The target is a bacterial dinitrogenase iron-molybdenum cofactor biosynthesis domain-containing protein.

Target sequence: MKVVVSATGDNLSARVDRRFGRCPWFLFVDTESLKCEAIVNESADAASGAGTACAQLALEKEVDVVISGQVGPNAYEVLKQGGVKICIVPQDISVREAIDRFKNNELKQMEMRVF

Starting minibinder sequence: SDELKYYFKKLAKKKPEERQPIFEKLIELLEKKEKESKNNKKLRRKVRIFLIALRVLKEANERKLYDYYYYYYDEYDNPDEDIKFTAKFLKKLQ

Computed backbone of the complex, before any changes:
Amino acid sequence: MKVVVSATGDNLSARVDRRFGRCPWFLFVDTESLKCEAIVNESADAASGAGTACAQLALEKEVDVVISGQVGPNAYEVLKQGGVKICIVPQDISVREAIDRFKNNELKQMEMRVF
Amino acid sequence: SDELKYYFKKLAKKKPEERQPIFEKLIELLEKKEKESKNNKKLRRKVRIFLIALRVLKEANERKLYDYYYYYYDEYDNPDEDIKFTAKFLKKLQ
Repeated sequence: MKVVVSATGDNLSARVDRRFGRCPWFLFVDTESLKCEAIVNESADAASGAGTACAQLALEKEVDVVISGQVGPNAYEVLKQGGVKICIVPQDISVREAIDRFKNNELKQMEMRVF
Repeated sequence: SDELKYYFKKLAKKKPEERQPIFEKLIELLEKKEKESKNNKKLRRKVRIFLIALRVLKEANERKLYDYYYYYYDEYDNPDEDIKFTAKFLKKLQ
């Protein structure tokens, strides 16, 4: 399964970043192999969040799941329409720990809302 | 192409209350591009993703106009910022 994690750094030992639209890094991880592609988030320095643009990236990368601390309502809607699930984690755990919890079905899935 | 770039630049300069017709024009142009790209699966997929984002942004812009008090500051989602960063995906449609 392919996931994207909003992260504070470029590897699995980095922490999950709370902010899907403003995290400095996106880590694209295959949950079976643990192969990781780190991509700098170009919108991290924006005055406010660019969550829809970040959701577009996730859709273009064909991820199955977004793992983050929070996802804004517009990013949520883009991900929902693209068929991507959203799992919510505490910001003080590593990306590796978040993936382990995901594989053990220990993460909350953000509920889809009708807009 | 040049028409999409023109309307995106116009969208970025306009106040929220002036954006809705420009969103509608952009969506119309991209729906046409989706039809014209049926022989290029990679391009068509990128256009479809872009349409999802634009439709969401159009609705978010409308909510900002109507629900002004509830979106005073949006650290996670801001249609003004999303418009700027979404424009970079136009290069991928060439």

All structures, and all judgments of whether an edit strengthens, weakens or maintains binding, are computed rather than measured.

## Step 1: Positions 45, 73 and 75

Editing the binder from R to E at position 45, Y to P at position 73 and E to G at position 75 is predicted to leave binding about the same. Binder R45 hydrogen-bonds to the backbone of target L59 and E60, whereas E45 finds no lasting partner, so those bonds may be dispensable. The other positions make little contact in either form. The starting design remains the baseline.

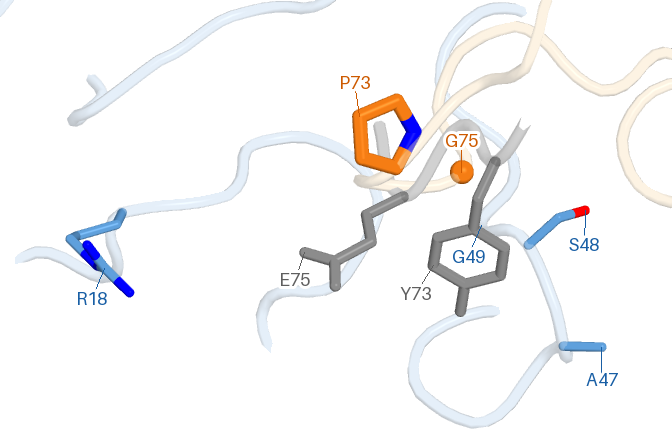
E to G at position 75 and Y to P at position 73, with old side chains gray, new ones orange, and target R18, A47, S48 and G49 blue. Only one of the repeated predictions is pictured each time, with dashes for its possible hydrogen bonds; only those that persist from model to model count as bonds in the text.

## Step 2: Position 46

With K to F at position 46, predicted binding holds steady. The lysine only brushes target E60, while the ring rests against it. A nonpolar ring probably gains little beside a carboxylate, and the edit is not kept.

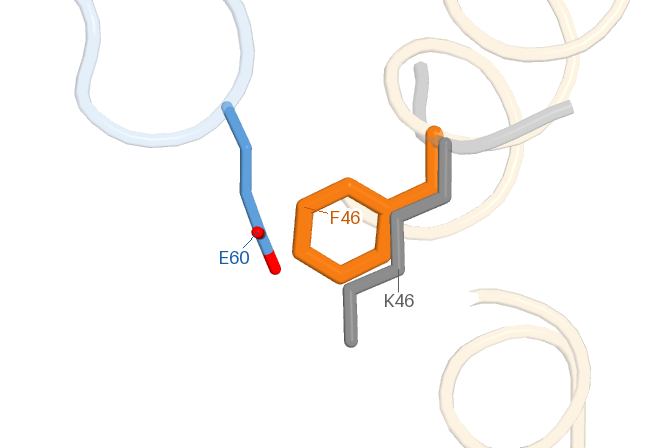
K to F at position 46, beside target E60.

## Step 3: Positions 50, 53 and 79

Together, F to I at position 50, A to T at position 53 and P to L at position 79 are predicted to boost binding greatly. Binder A53 merely lies against target Q56, but threonine brings a hydroxyl, and T53 hydrogen-bonds to that glutamine. Position 50 gives up a faint touch on target Q56, and position 79 stays out of contact. Elsewhere, binder F85 gains target G49 and A53, while binder R45 and D77 lose some contacts.

The new hydrogen bond is a plausible contributor, although no edit is tested alone. All three enter the baseline.

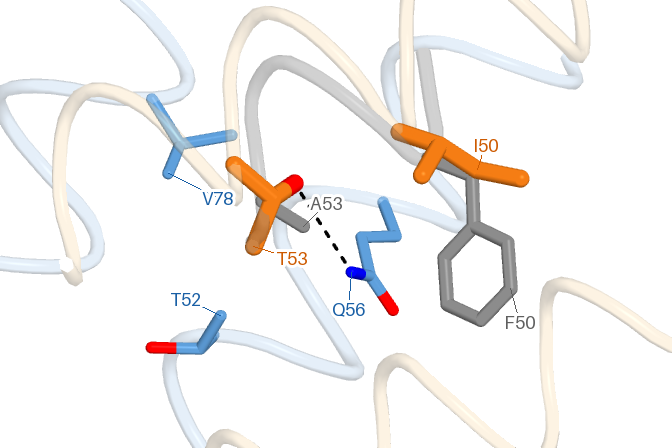
A to T at position 53 and F to I at position 50, with target T52, Q56 and V78.

## Step 4: Position 89

F to M at position 89 is predicted to diminish binding. From the binder's fourth helix, F89 spans target Q56 and E60, whereas methionine reaches only Q56. The salt bridge from binder K92 to target E60 also disappears. A broad, rigid ring seems to cover this stretch of target helix better than a flexible chain, and F89 stays.

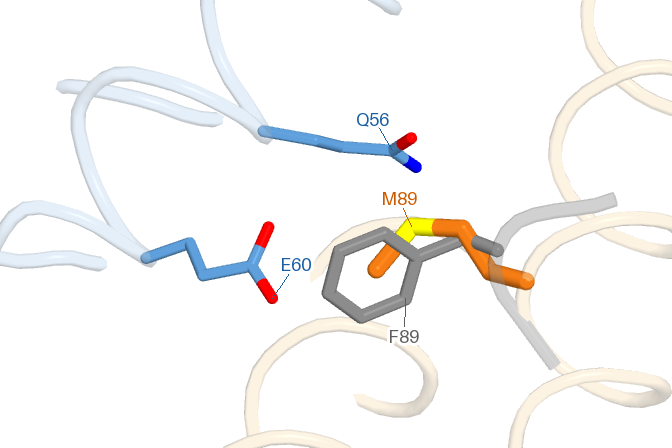
F to M at position 89, with target Q56 and E60.

## Step 5: Position 67

D to Y at position 67 is predicted to boost binding. Neither residue, on the binder's first strand, keeps contact with the target, so the effect appears indirect. Nearby, binder Y68 now meets target G72 and binder Y70 meets target Q70, while binder T53 gains target V78. Tyrosine generally suits a strand better than aspartate and may help settle this segment against the target loop. The edit joins the baseline.

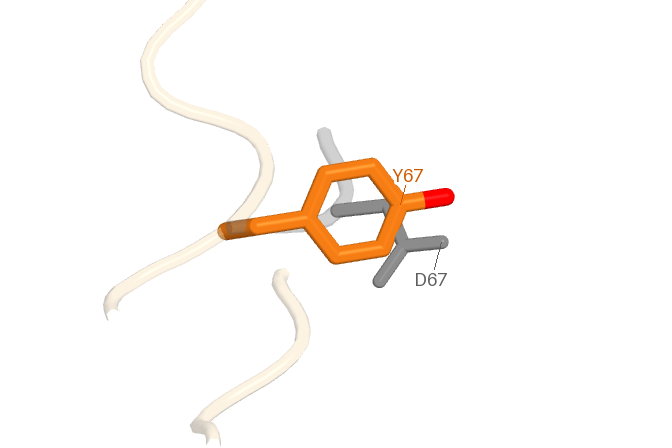
D to Y at position 67, with no target residue close enough to draw.

## Step 6: Position 85

Predicted binding is essentially unchanged by F to N at position 85. The ring covers target S43, A46, G49, A50 and A53. Asparagine keeps the packing on target A53 and hydrogen-bonds to the backbone of target G49, which may make up for the lost surface. The baseline retains F85.

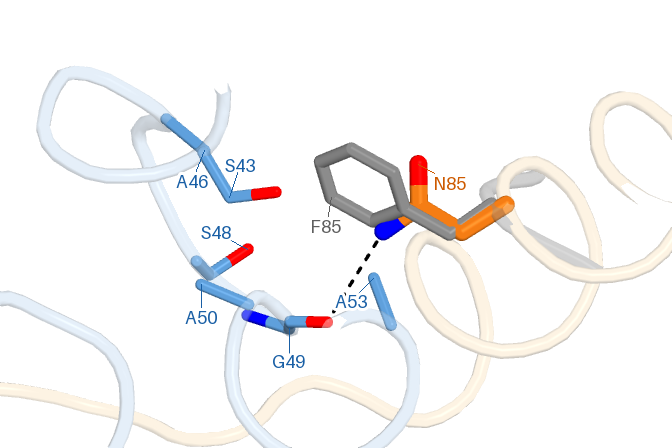
F to N at position 85, with target S43, A46, G49, A50 and A53.

## Step 7: Position 5

K to E at position 5, in the binder's first helix, is predicted to diminish binding. Neither side chain engages the target. Target E60 switches its salt bridge from binder K92 to binder K46, and binder T53 loses target V78, but the contacts do not show how the charge reversal causes this. K5 is kept.

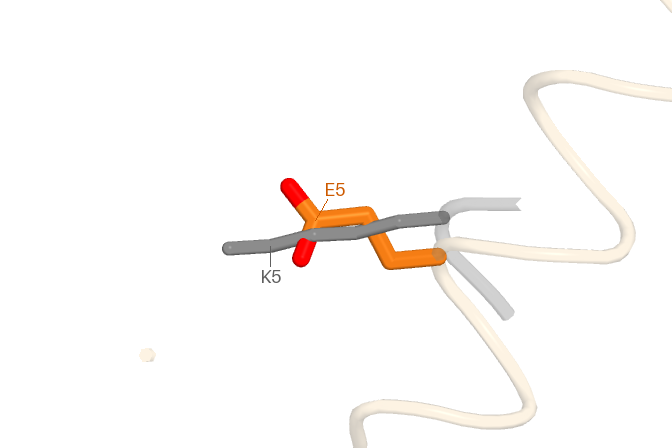
K to E at position 5, with no target residue in drawing range.

## Step 8: Positions 69, 81 and 85

Combining Y to D at position 69, E to K at position 81 and F to N at position 85 is predicted to diminish binding sharply. The binder shifts, and its V56, E59 and A60 come away from target F115. Binder N85 now only grazes target G49, binder K81 lies against target S48 and G49, and position 69 has no partner before or after. Since N85 alone is tolerated, the other edits or the combination are the likelier cause. None is retained.

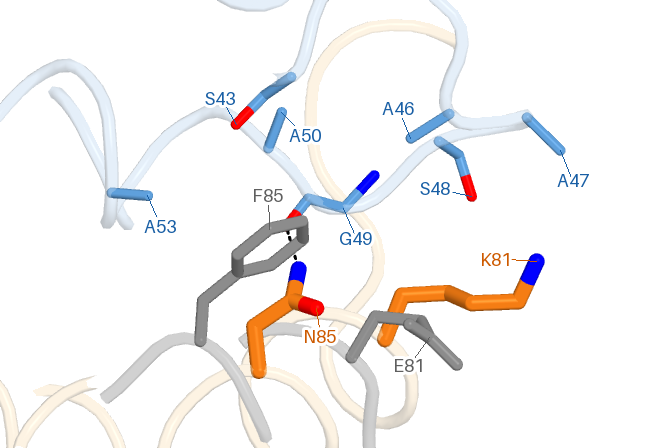
F to N at position 85 and E to K at position 81, with target S43, A46, S48, G49 and A53.

## Step 9: Positions 68, 70 and 81

Y to H at position 68, Y to G at position 70 and E to Q at position 81 are together predicted to diminish binding greatly. In the baseline, binder Y68 rests on target G72 and P73, while binder Y70 covers target Q70 and G72 and hydrogen-bonds to the latter's backbone. Their replacements lose all of this, whereas binder Q81 still meets target S48. Large rings probably suit the exposed backbone of this loop, though the edits are not separated. The baseline stands.

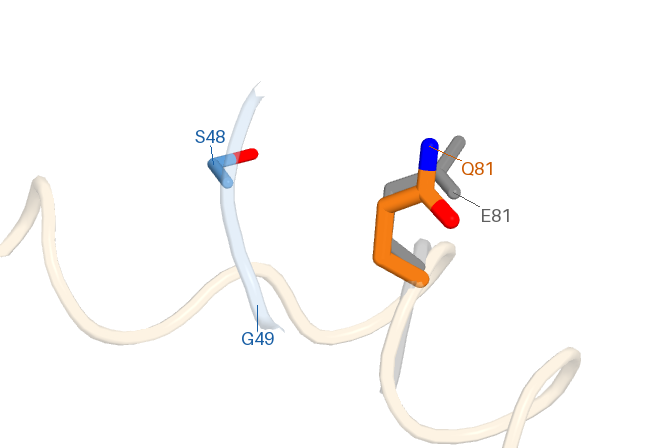
E to Q at position 81, beside target S48 and G49.

## Step 10: Positions 23, 46 and 81

This step joins F to Y at position 23, K to F at position 46 and E to K at position 81, and is predicted to diminish binding. Position 23 is off the interface, and binder F46 again leans on target E60. Binder K81 only skims target S48, where E81 sat closely, and binder L65 loses target F115. The cause cannot be assigned to one edit, and all are dropped.

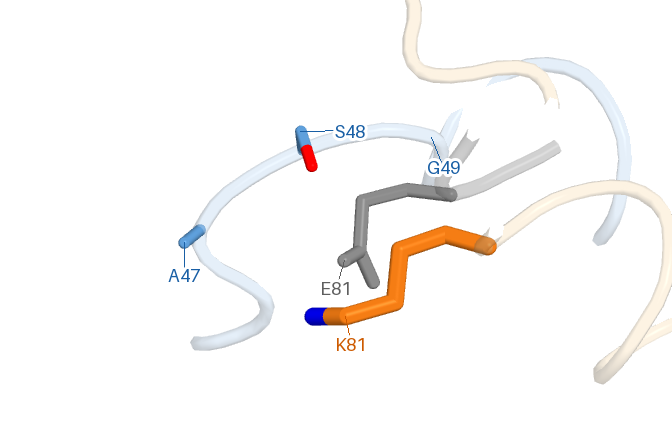
E to K at position 81, with target A47, S48 and G49.

## Step 11: Positions 68, 71 and 89

Binding is predicted to diminish with Y to L at position 68, Y to F at position 71 and F to Y at position 89. Binder L68 loses target G72 and scarcely reaches P73, while position 71 remains out of contact. Binder Y89, like methionine earlier, keeps target Q56 but loses E60, suggesting that not every ring fits here. Either loss could matter, and the baseline is unchanged.

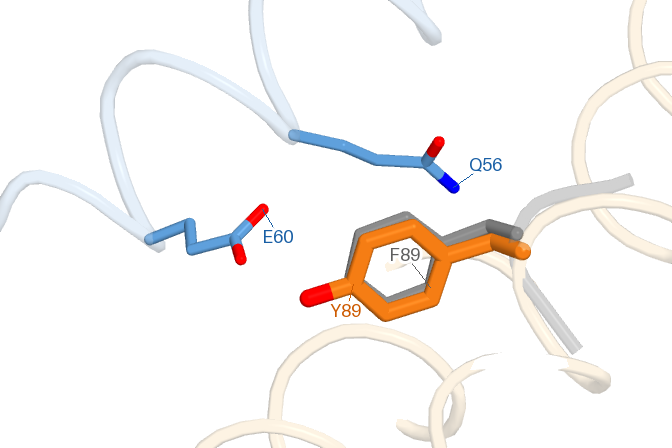
F to Y at position 89, with target Q56 and E60.

## Step 12: Positions 59, 65 and 77

E to M at position 59, L to T at position 65 and D to F at position 77 are predicted to diminish binding steeply. Binder E59 and L65 both lie against target F115. Their replacements do not, and binder V56 and A60 lose that ring too. Position 77 moves from target G49 to N74. Uncovering the hydrophobic ring is a likely cost, and the edits are discarded.

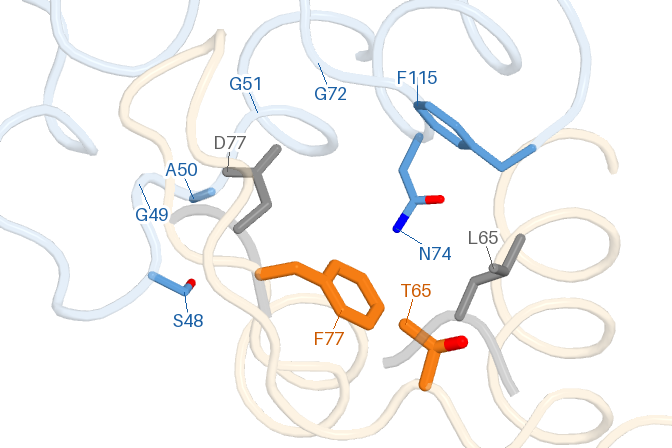
D to F at position 77 and L to T at position 65, with target G49, G72, N74 and F115.

## Step 13: Position 76

On its own, Y to T at position 76 is predicted to diminish binding greatly. The tyrosine, on the binder's second strand, has only glancing contact with target R22, S48 and G49, and threonine has no steady contact. Yet the whole binder shifts, its T53 leaving target V78 and its V56 and E59 leaving target F115. The ring may brace the binding surface, and it stays.

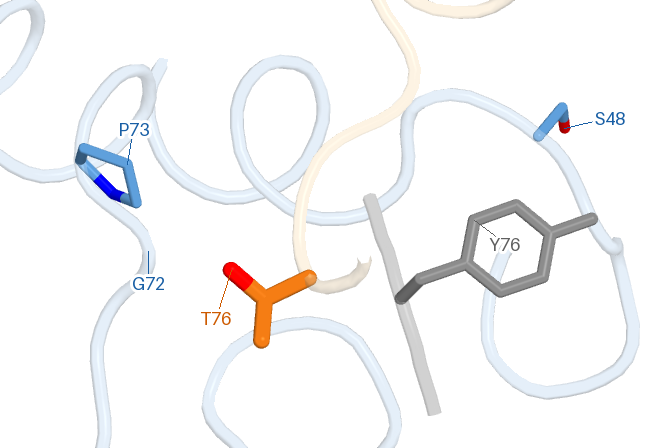
Y to T at position 76, with target S48, G72 and P73.

## Step 14: Position 93

L to I at position 93 is predicted to preserve binding. Neither isomer engages the target from the end of the fourth helix, and binder D77 loses target G49 at no apparent cost. The baseline keeps L93.

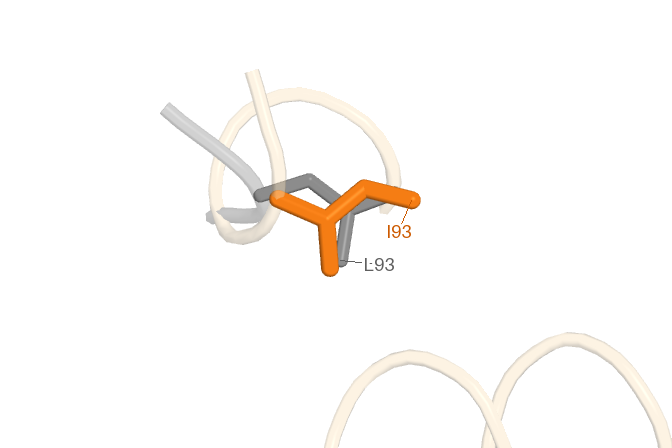
L to I at position 93, with no target residue near enough to show.

## Step 15: Positions 49, 52 and 77

Making I to Y at position 49, I to G at position 52 and D to N at position 77 is predicted to diminish binding severely. In the baseline, binder I49 sits against target Q56, L59 and E60, and binder I52 against target V78 and Q81. The edited binder cannot be placed reliably, so its contacts are unknown. Added bulk at 49 and a missing side chain at 52 may spoil the fit between helices. The baseline holds.

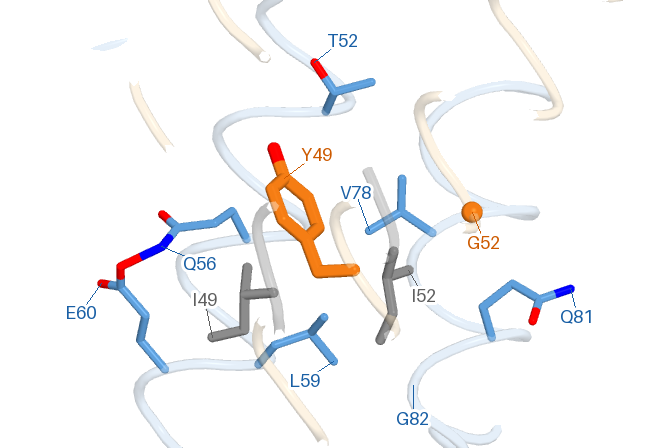
I to Y at position 49 and I to G at position 52, with target Q56, L59, E60, V78 and Q81.

## Step 16: Positions 56, 71 and 85

V to S at position 56, Y to Q at position 71 and F to N at position 85 are jointly predicted to diminish binding greatly. Again, no dependable complex emerges. Position 71 has no baseline contact and N85 alone is tolerated, so suspicion falls on removing binder V56, which nestles among target N74, E77, V78 and F115. A small polar serine may fill that space poorly. No edit is carried forward.

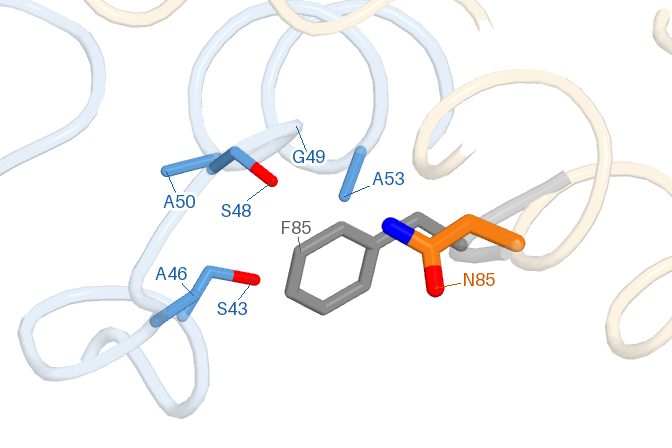
F to N at position 85, among target S43, A46, G49, A50 and A53.

## Step 17: Positions 49, 60 and 77

Binding is predicted to diminish sharply after I to V at position 49, A to E at position 60 and D to L at position 77. The binder's placement is too uncertain to read new contacts. Valine offers less surface to target L59, glutamate puts a charge where alanine meets target F115, and leucine removes one beside target G49. Any of these could contribute, and all are set aside.

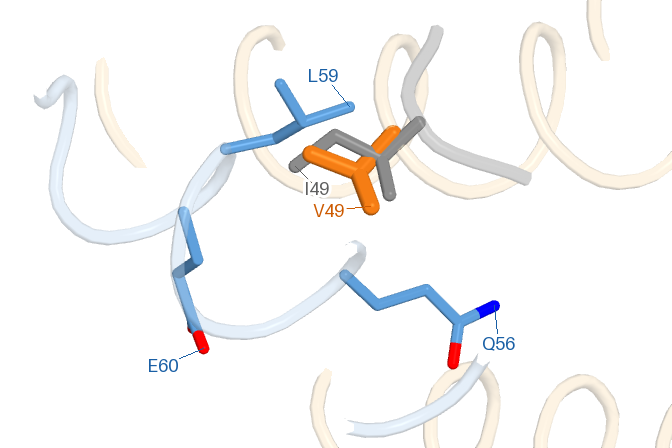
I to V at position 49, with target Q56, L59 and E60.

## Step 18: Position 49

I to G at position 49 is predicted to diminish binding. Isoleucine fits against target Q56, L59 and E60, while glycine hardly reaches Q56 and L59. Binder K46 gains a salt bridge to target E60 and binder I52 reaches target L59, but binder F89 loses target E60. Lost packing and glycine's weak helix preference probably both count, and I49 remains.

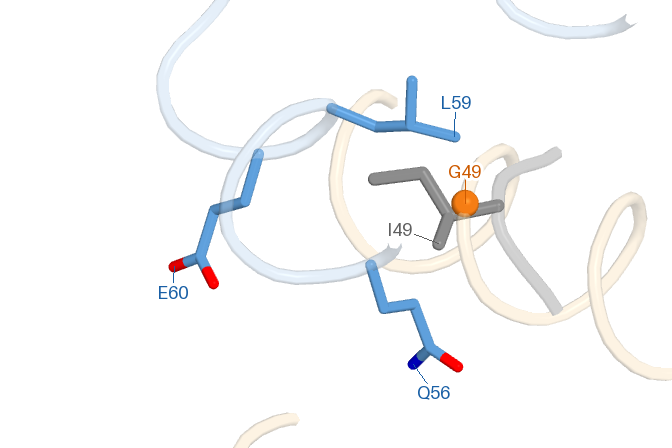
I to G at position 49, with target Q56, L59 and E60.

## What the target favors

The best design is the baseline from step 5, carrying I50, T53, Y67 and L79. Together these edits are predicted to boost binding greatly over the start.

Final sequence: SDELKYYFKKLAKKKPEERQPIFEKLIELLEKKEKESKNNKKLRRKVRIILITLRVLKEANERKLYYYYYYYYDEYDNLDEDIKFTAKFLKKLQ

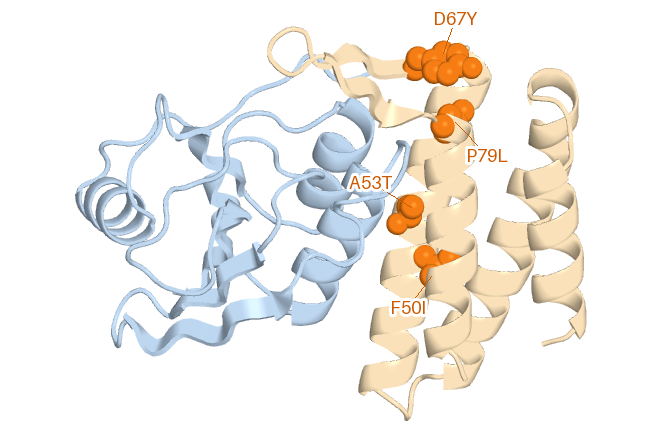
The final complex, with the target pale blue, the binder pale orange and side chains that differ from the start as orange spheres.

Against the target's helices, the predictions favor branched hydrophobic side chains at binder positions 49, 52 and 56, with I49 the most directly supported. They also favor phenylalanine at 89 and, as part of a combined edit, a threonine at 53 that hydrogen-bonds to target Q56. Binder V56, E59, A60 and L65 appear best kept around target F115, and tyrosines at 68 and 70 against the target's Q70 to P73 segment. Tyrosine is preferred at 67 and 76 as well, probably for structural support.

Binder position 85 accepts either a ring or a hydrogen-bonding asparagine when edited alone, and 46 and 93 also show some freedom. The predictions disfavor glycine at 49, methionine at 89, threonine at 76, glutamate at 5, and combinations that strip the strand tyrosines or uncover target F115.